The surface this nanobody covers is built mostly from the target's beta strands, with a few loops alongside, and it mixes aromatic and aliphatic side chains with polar ones. The target is a DUF1934 domain-containing protein from Eggerthia catenaformis, or possibly one domain of it.

Target sequence: MNKQIHYKAIFQNNQNQNKVEYCRIGNYEYQESLHHLSFDIEETPVHISYNEHQVKLVHGTSELNFKKDIEIANSYQTPYGNIEMISKIRNMKADDHKLHLIYDLYQDNHLITTVYLLVKFEDIHS

Starting nanobody: QVQLVESGGGLVQPGGSLRLSCAASGITIRYYAMGWYRQAPGKQRELVARSPPGGPPEYADSVKGRFTISRDNDKSTVYLQMNSLKPEDTAVYYCNIDLEGTPFARGNNSWGQGTQVTVSS

Computed backbone of the complex, before any changes:
């Protein structure tokens, strides 16, 4: 089912902050107790799968996994090799029209970044 | 938390040399792009040299053949060897670390506090 998808992410590390925002037409499906969003960012596929307990973020071949109340080890693919990162949810609100995810990424027990992610999606009507 | 500390700046005469160092803590630099940028008074910060995690270094045209970037991933340190220095190289030099190319993991576009390089007779 086609949706208007609004993606906003704020990346915070120490005193630096980066923001990205995209608005895209994408696909939404509810399947196997998960909400699935699919769209492209700069010609690379993005897949987001979530429910109230877990999130999977996929960009091309790179994948981050999150589960409420636990830390997840990720082997995050890059063109130069895999980066081993621990992901941890600070806070999550998720339903059938939004995902609001605040998460930390760690490498070698050091906090790399905190990310404030909001994904909203709505029916396409004019 | 990621911290970058630059060192090696100073006052030098034209034609002289300096070697800048950037020590990274809180991160291993192996998979990150490392860069040196500079900012002269009243000018925008500009790229000087960039060391991608794979492949050859990149240089600004104004420094090619005079400056060399190198890295030691085991020591989480990046260097800038500056030879044949000119007055126009006078600037504050900043080290930068960046995690390339992901909408989900970009939060390490971090900068050091800079080190002053002054080239004057």
């Amino acid at each position: 089912m086609n949706k208007q998808i609004h993606y906003k992410a704020i990346f915070q590390n120490n005193q630096n902050q980066n923001k990205v925002e995209y608005c895209r037409i994408g696909n939404y499906e509810y399947q196997e107790s998960l909400h699935h969003l699919s769209f492209d960012i700069e010609e690379t596929p993005v897949h987001i799968s979530y429910n109230e307990h877990q999130v999977k973020l996929v960009h091309g071949t790179s994948e981050l996994n999150f589960k409420k109340d636990i830390e997840i080890a990720n082997s995050y693919q890059t063109p130069y090799g895999n980066i081993e990162m621990i992901s941890k949810i600070r806070n999550m609100k998720a339903d059938d029209h939004k995902l609001h995810l605040i998460y930390d990424l760690y490498q070698d027990n050091h906090l790399i970044t905190t990310v404030y992610l909001l994904v909203k999606f709505e029916d396409i009507h004019s | 938390q990621v911290q970058l500390v630059e060192s090696g700046g100073g006052l030098v005469q034209p034609g002289g040399s300096l070697r800048l160092s950037c020590a990274a803590s809180g991160i291993t630099i192996r998979y990150y792009a490392m860069g040196w940028y500079r900012q002269a008074p009243g000018k925008q910060r500009e790229l000087v040299a960039r060391s991608p995690p794979g492949g050859p270094p990149e240089y600004a045209d104004s420094v090619k053949g005079r400056f060399t970037i190198s890295r030691d991933n085991d020591k989480s340190t990046v260097y800038l060897q500056m030879n044949s220095l000119k007055p126009e190289d006078t600037a504050v030099y900043y080290c930068n670390i960046d995690l390339e190319g992901t909408p989900f993991a970009r939060g390490n576009n971090s900068w050091g506090q800079g080190t002053q390089v002054t080239v004057s007779s």

All structures and outcomes here are computed, and none has been tested by experiment. Numbering runs sequentially along each chain and follows no antibody scheme. Substitutions are always in the binder, and target residues are labelled as such.

At the start, the binder's CDR3 loop lays P103 and F104 against target Y7, H59 and their neighbours, while Y31 in CDR1 and P53 in CDR2 meet the loop around target Y80. Each round alters the template, meaning the best design so far, and is compared with it.

Round 1 makes Y32R+G54N, in CDR1 and CDR2, and computed binding goes down. In the template, Y32 hydrogen-bonds to target Q107 and G54 grazes target Y80. The variant cannot be placed reliably, so its contacts are unknown. Replacing a ring with a flexible, charged chain could be responsible, as could losing glycine's backbone freedom. Neither substitution is kept.

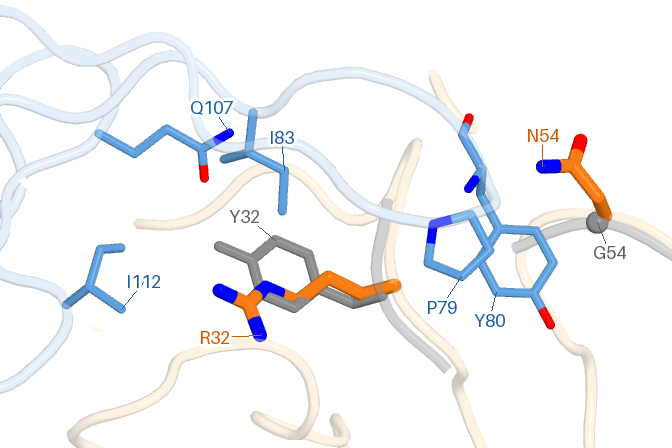
Y32R+G54N laid onto the template's pose near target Y80, I83 and Q107, with old side chains gray, new ones orange and target residues blue. The close-ups each come from a single predicted structure, whose polar contacts are dashed; the text follows the consensus of the predictions, so the two can differ.

Round 2 brings T102S+A105L+N108I to CDR3, a combination predicted to be beneficial. All three original residues only brush the target. Now S102 hydrogen-bonds to target Y76, L105 packs against target M85 and L105, and I108 rests on target I112. Binder L99 also reaches target I83, while I27 loses target I112. Larger nonpolar side chains plausibly fill hydrophobic surface that was underused, though the three share the credit. This becomes the template.

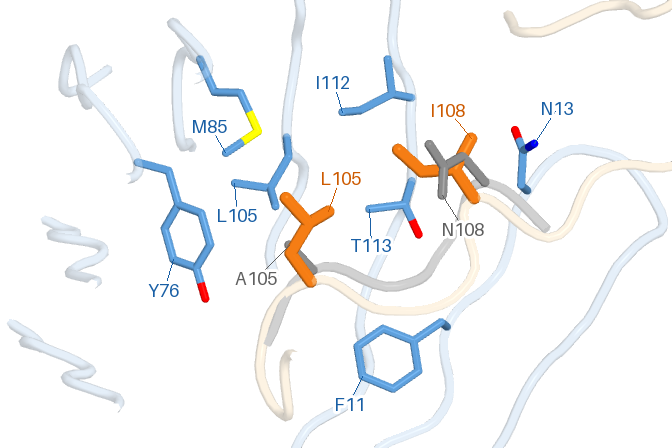
A105L and N108I among target F11, Y76, M85, L105 and I112.

Round 3 tries P103N+F104K in CDR3 and is expected to hurt badly. The original pair nestles against target Y7, I41, V46, L57, V58 and H59, and no dependable pose emerges without it. An amide and a charged amine are costly to strip of water, which probably makes them poor partners for this largely nonpolar patch. The template stands.

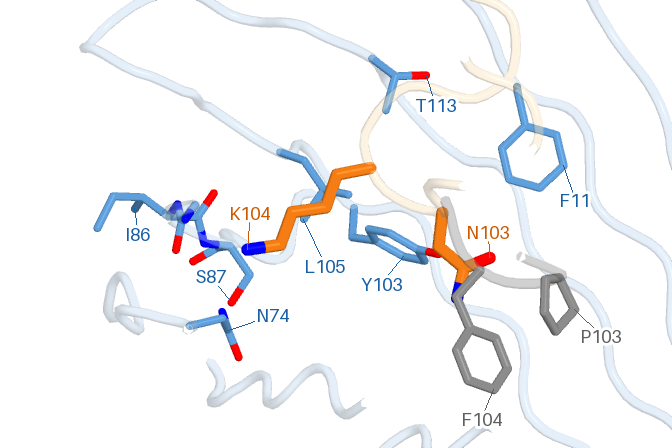
P103N+F104K laid onto the template's pose, with target F11, M85, Y103 and L105.

With T28K+P103I in round 4, computed binding goes up. In CDR1, K28 turns a hydrogen bond with target D108 into a salt bridge. I103 keeps proline's packing on target Y7, I41 and H59, adds target Y22 and V46, and moves its backbone hydrogen bond from target Y7 to H59. Binder R106 gains a hydrogen bond to target Y22 and a salt bridge with target E42, although a few other CDR3 contacts lapse. Charge pairing and fuller packing may both contribute, and both substitutions are carried forward.

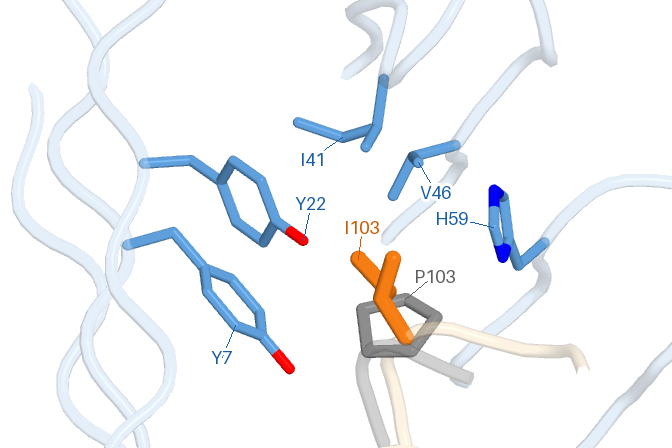
P103I beside target Y7, Y22, I41, V46 and H59.

Round 5 tests I27Y in CDR1, which is predicted to be deleterious. Either side chain packs on target I112, so the larger ring finds no new partner. Elsewhere F104 gains contacts, but Y31 loses target Y80, I103 loses target Y22 and I108 loses target F11. The extra bulk may shift how the whole binder sits. I27 stays.

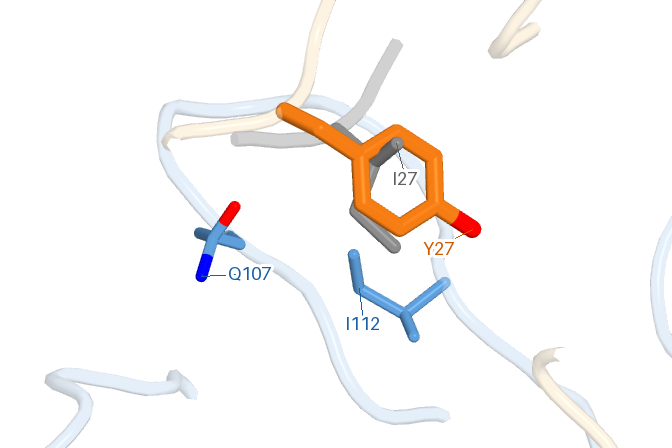
I27Y next to target Q107 and I112.

In round 6, the CDR3 pair E100D+G107E is expected to hurt. E100 only skims target Y80, and the shorter D100 has no lasting contact. G107 makes backbone hydrogen bonds to target N13 and N18. E107 keeps the first and packs on target F11 and N18, while I103 and I108 lose some packing. A side chain here may crowd a close backbone approach. The pair is dropped.

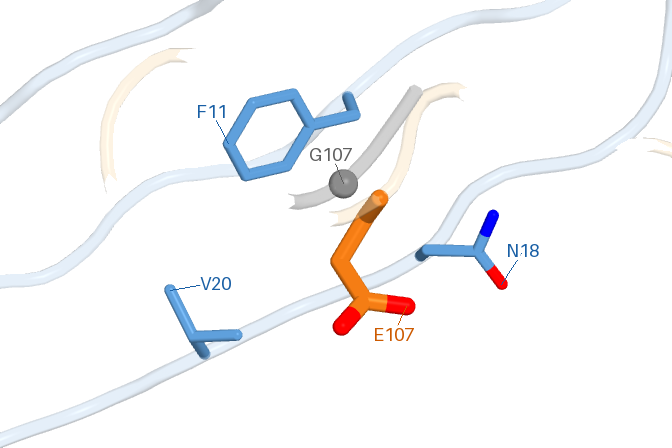
G107E with target F11, N18 and V20.

Round 7 combines P53Q+I103L+I108V, and computed binding falls. Q53 packs on target Y80 as proline did. L103, however, gives up target Y22 and V46 and the backbone bond to target H59, and the smaller V108 retains target T113 but loses target F11 and I112. These losses suggest that shape matters even among similar nonpolar side chains, though no single substitution can be blamed. The template is unchanged.

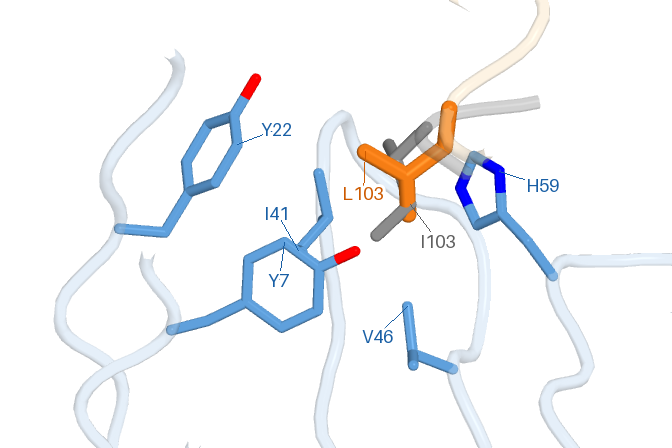
I103L against target Y7, Y22, I41, V46 and H59.

Round 8 makes L99F in CDR3, and it is expected to help. Leucine packs only on target I83, whereas phenylalanine spans target Y76, T78 and I83. Binder S102 also gains a hydrogen bond to target S62. As this substitution comes alone, the predicted gain belongs to it, most likely because the broad ring covers surface that leucine cannot reach. F99 joins the template.

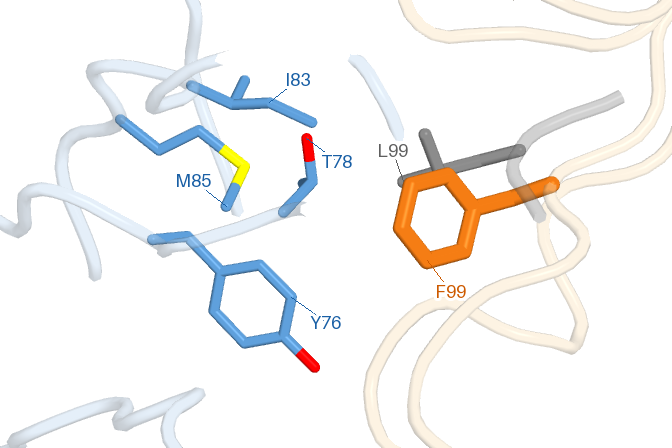
L99F with target Y76, T78, I83 and M85.

L105V, in round 9, is predicted to be deleterious. Valine keeps leucine's contacts with target Y76 and M85 and also touches target L64 and L105, so local contacts do not explain the result. Further away, S102 loses its bond to target S62, and R106 loses both target Y22 and E42. Perhaps the shorter side chain, branched close to the backbone, reshapes the loop. Leucine is retained.

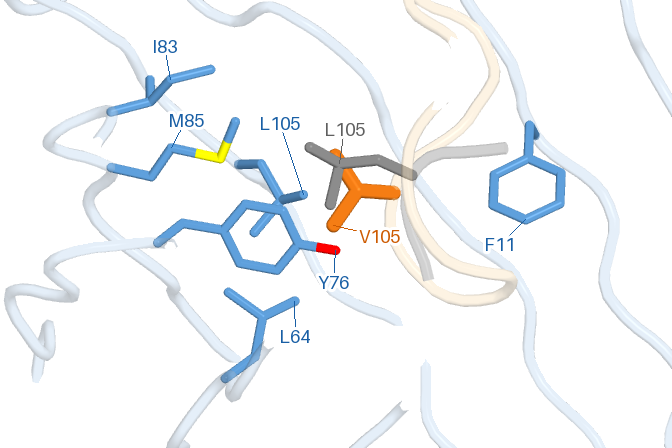
L105V among target L64, Y76, M85 and L105.

Round 10 introduces Y31S+F99Q, and computed binding drops sharply. The template's Y31 lies along target Y80, G81, N82 and I83, and F99 covers the adjoining target Y76, T78 and I83. With both rings gone, the variant has no trustworthy pose. Serine and glutamine presumably cannot supply such broad, flat packing, and neither is kept.

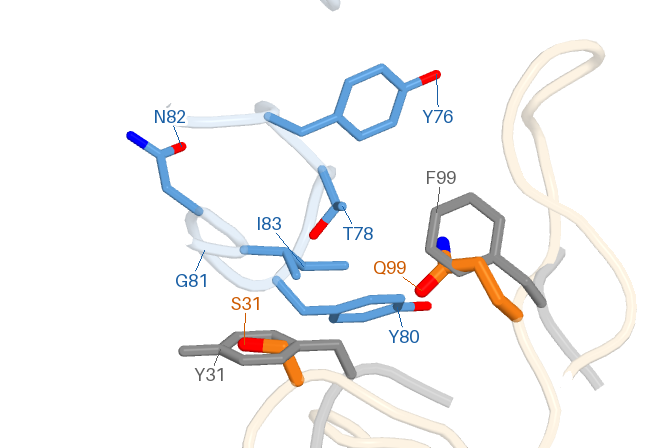
Y31S+F99Q beside target Y76, T78, Y80 and I83.

Round 11, Y31K+G107N, is also expected to hurt severely. K31 hydrogen-bonds to the backbone of target N82 and packs on target I83, but leaves target Y80 and G81. N107 packs on target N18 without either of glycine's backbone bonds. Binder Y32 gains contacts, while the salt bridge from K28 to target D108 disappears. Losing the ring, crowding the backbone or both could account for this. The template holds.

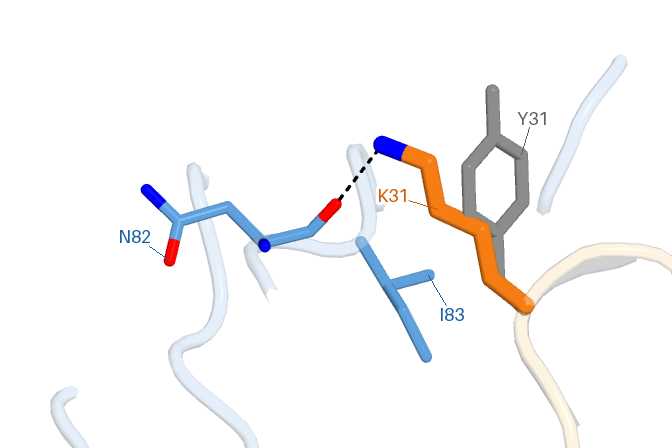
Y31K near target N82 and I83, with the old binder laid onto the new pose.

For round 12 the substitutions are L105V+I108L, predicted to be strongly deleterious. V105 now packs on target Y76 and L105 but misses target M85, and L108 keeps target I112 and T113 but misses target F11. The bonds from S102 to target S62 and from R106 to target Y22 also go. Since L105V alone carries a smaller predicted penalty, leucine at 108 probably adds to the harm. Both are discarded.

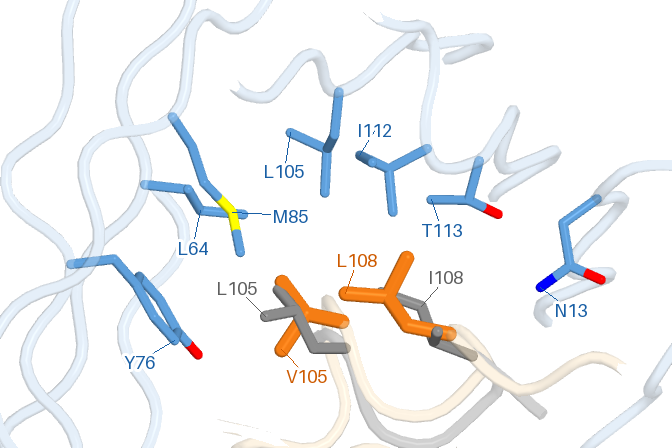
L105V+I108L with target Y76, M85, L105, I112 and T113.

Round 13 makes D98K+N109Q in CDR3, and computed binding rises. Position 98 has no persistent target contact with either charge. N109 makes backbone hydrogen bonds with target N13 and N18, and the longer Q109 keeps the first while reaching target N18 through a side-chain bond. F104 regains a backbone bond to target Y103. These modest differences do not clearly explain the gain, and the charge reversal could act indirectly. Both enter the template.

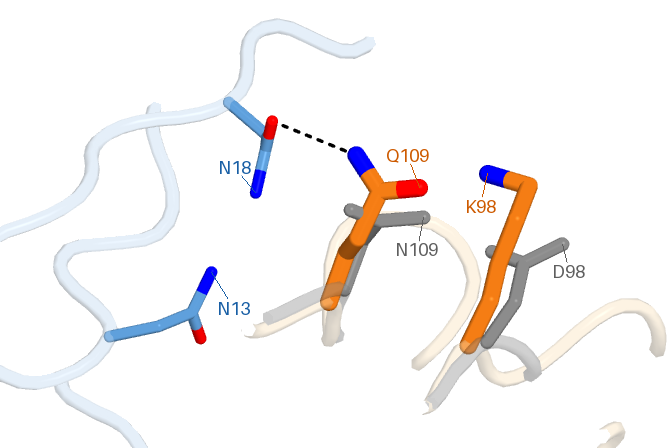
D98K+N109Q, with target N13 and N18.

G54N+L105E, in round 14, is expected to hurt a great deal. N54 packs on target Y80, which glycine hardly reaches. E105 touches target L64 and Y76 but loses leucine's hold on target M85 and L105, and binder S102 loses target S62. A carboxylate in such nonpolar surroundings is the likelier cause, although G54N is not tested separately. The template stays as it is.

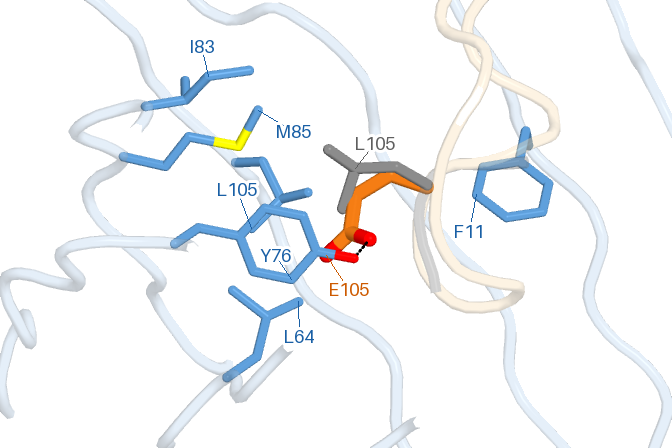
L105E among target L64, Y76, M85 and L105.

Round 15 pairs P53F+S102E, and computed binding goes down. F53 adds target T78 to its contact with target Y80, but F99 loses target T78, and Y31 loses target Y80 and G81, as though the new ring displaces them. E102 packs on target H59 and S62 without serine's hydrogen bonds to target S62 and Y76, so a small hydroxyl may fit better. Neither is adopted.

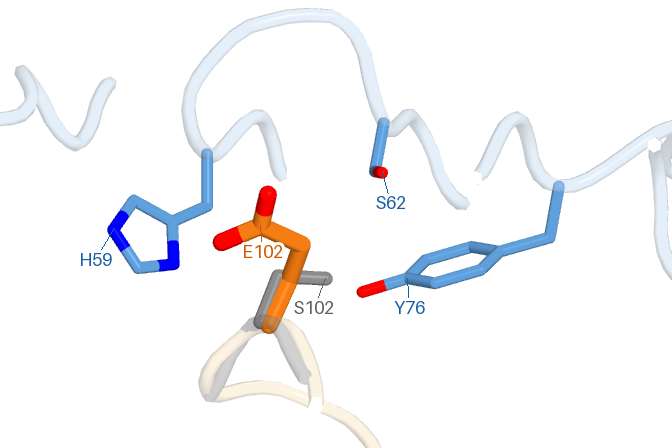
S102E next to target H59, S62 and Y76.

In round 16, Y31F+S110V is predicted to be neutral. F31 preserves tyrosine's packing from target Y80 through I83, losing only a hydrogen bond to the backbone of target N82. V110 packs on target N13, which serine only brushes, while G107 and Q109 lose their backbone bonds to it. The ring at 31 seems to matter more than its hydroxyl, though the two substitutions could offset each other. The template is kept.

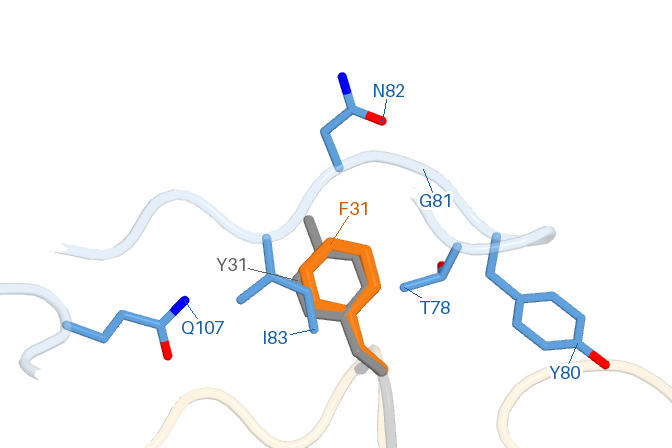
Y31F along target Y80, G81, N82 and I83.

The best design is therefore the template from round 13, carrying T28K+D98K+L99F+T102S+P103I+A105L+N108I+N109Q. It has a confidently modelled interface and is predicted to bind far better than the start.

Final nanobody: QVQLVESGGGLVQPGGSLRLSCAASGIKIRYYAMGWYRQAPGKQRELVARSPPGGPPEYADSVKGRFTISRDNDKSTVYLQMNSLKPEDTAVYYCNIKFEGSIFLRGIQSWGQGTQVTVSS

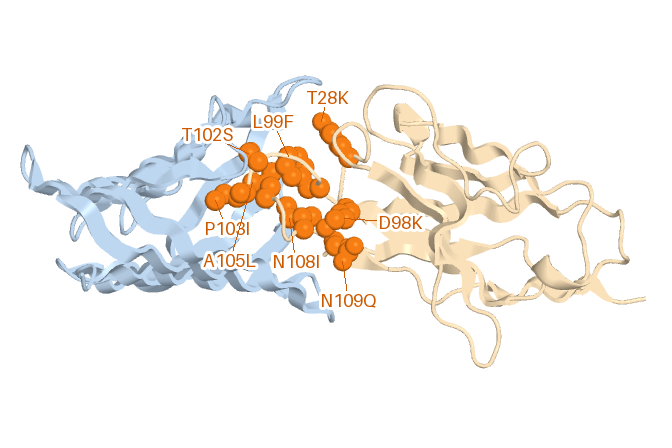
The final complex, with the target pale blue, the binder pale orange and side chains that differ from the start as orange spheres.

For this target, the predictions favor a CDR3 with closely fitted hydrophobic side chains: I103 and F104 on the patch around target Y7 and H59, L105 on target Y76, M85 and L105, and I108 on target F11, I112 and T113. They also favor aromatic rings at binder positions 31 and 99, covering the stretch from target Y76 to I83. Around these sit polar partners: K28 and R106 opposite target D108 and E42, a small hydroxyl at 102 for target S62 and Y76, and G107 and Q109 along target N13 and N18.

The predictions disfavor charged or polar replacements at 31, 99 and 103 to 105, a side chain at 107, and bulky rings at 27 or 53, though much of this evidence comes from combined substitutions. Even exchanges among leucine, isoleucine and valine call for care, since a new local contact can come with losses elsewhere in the loop.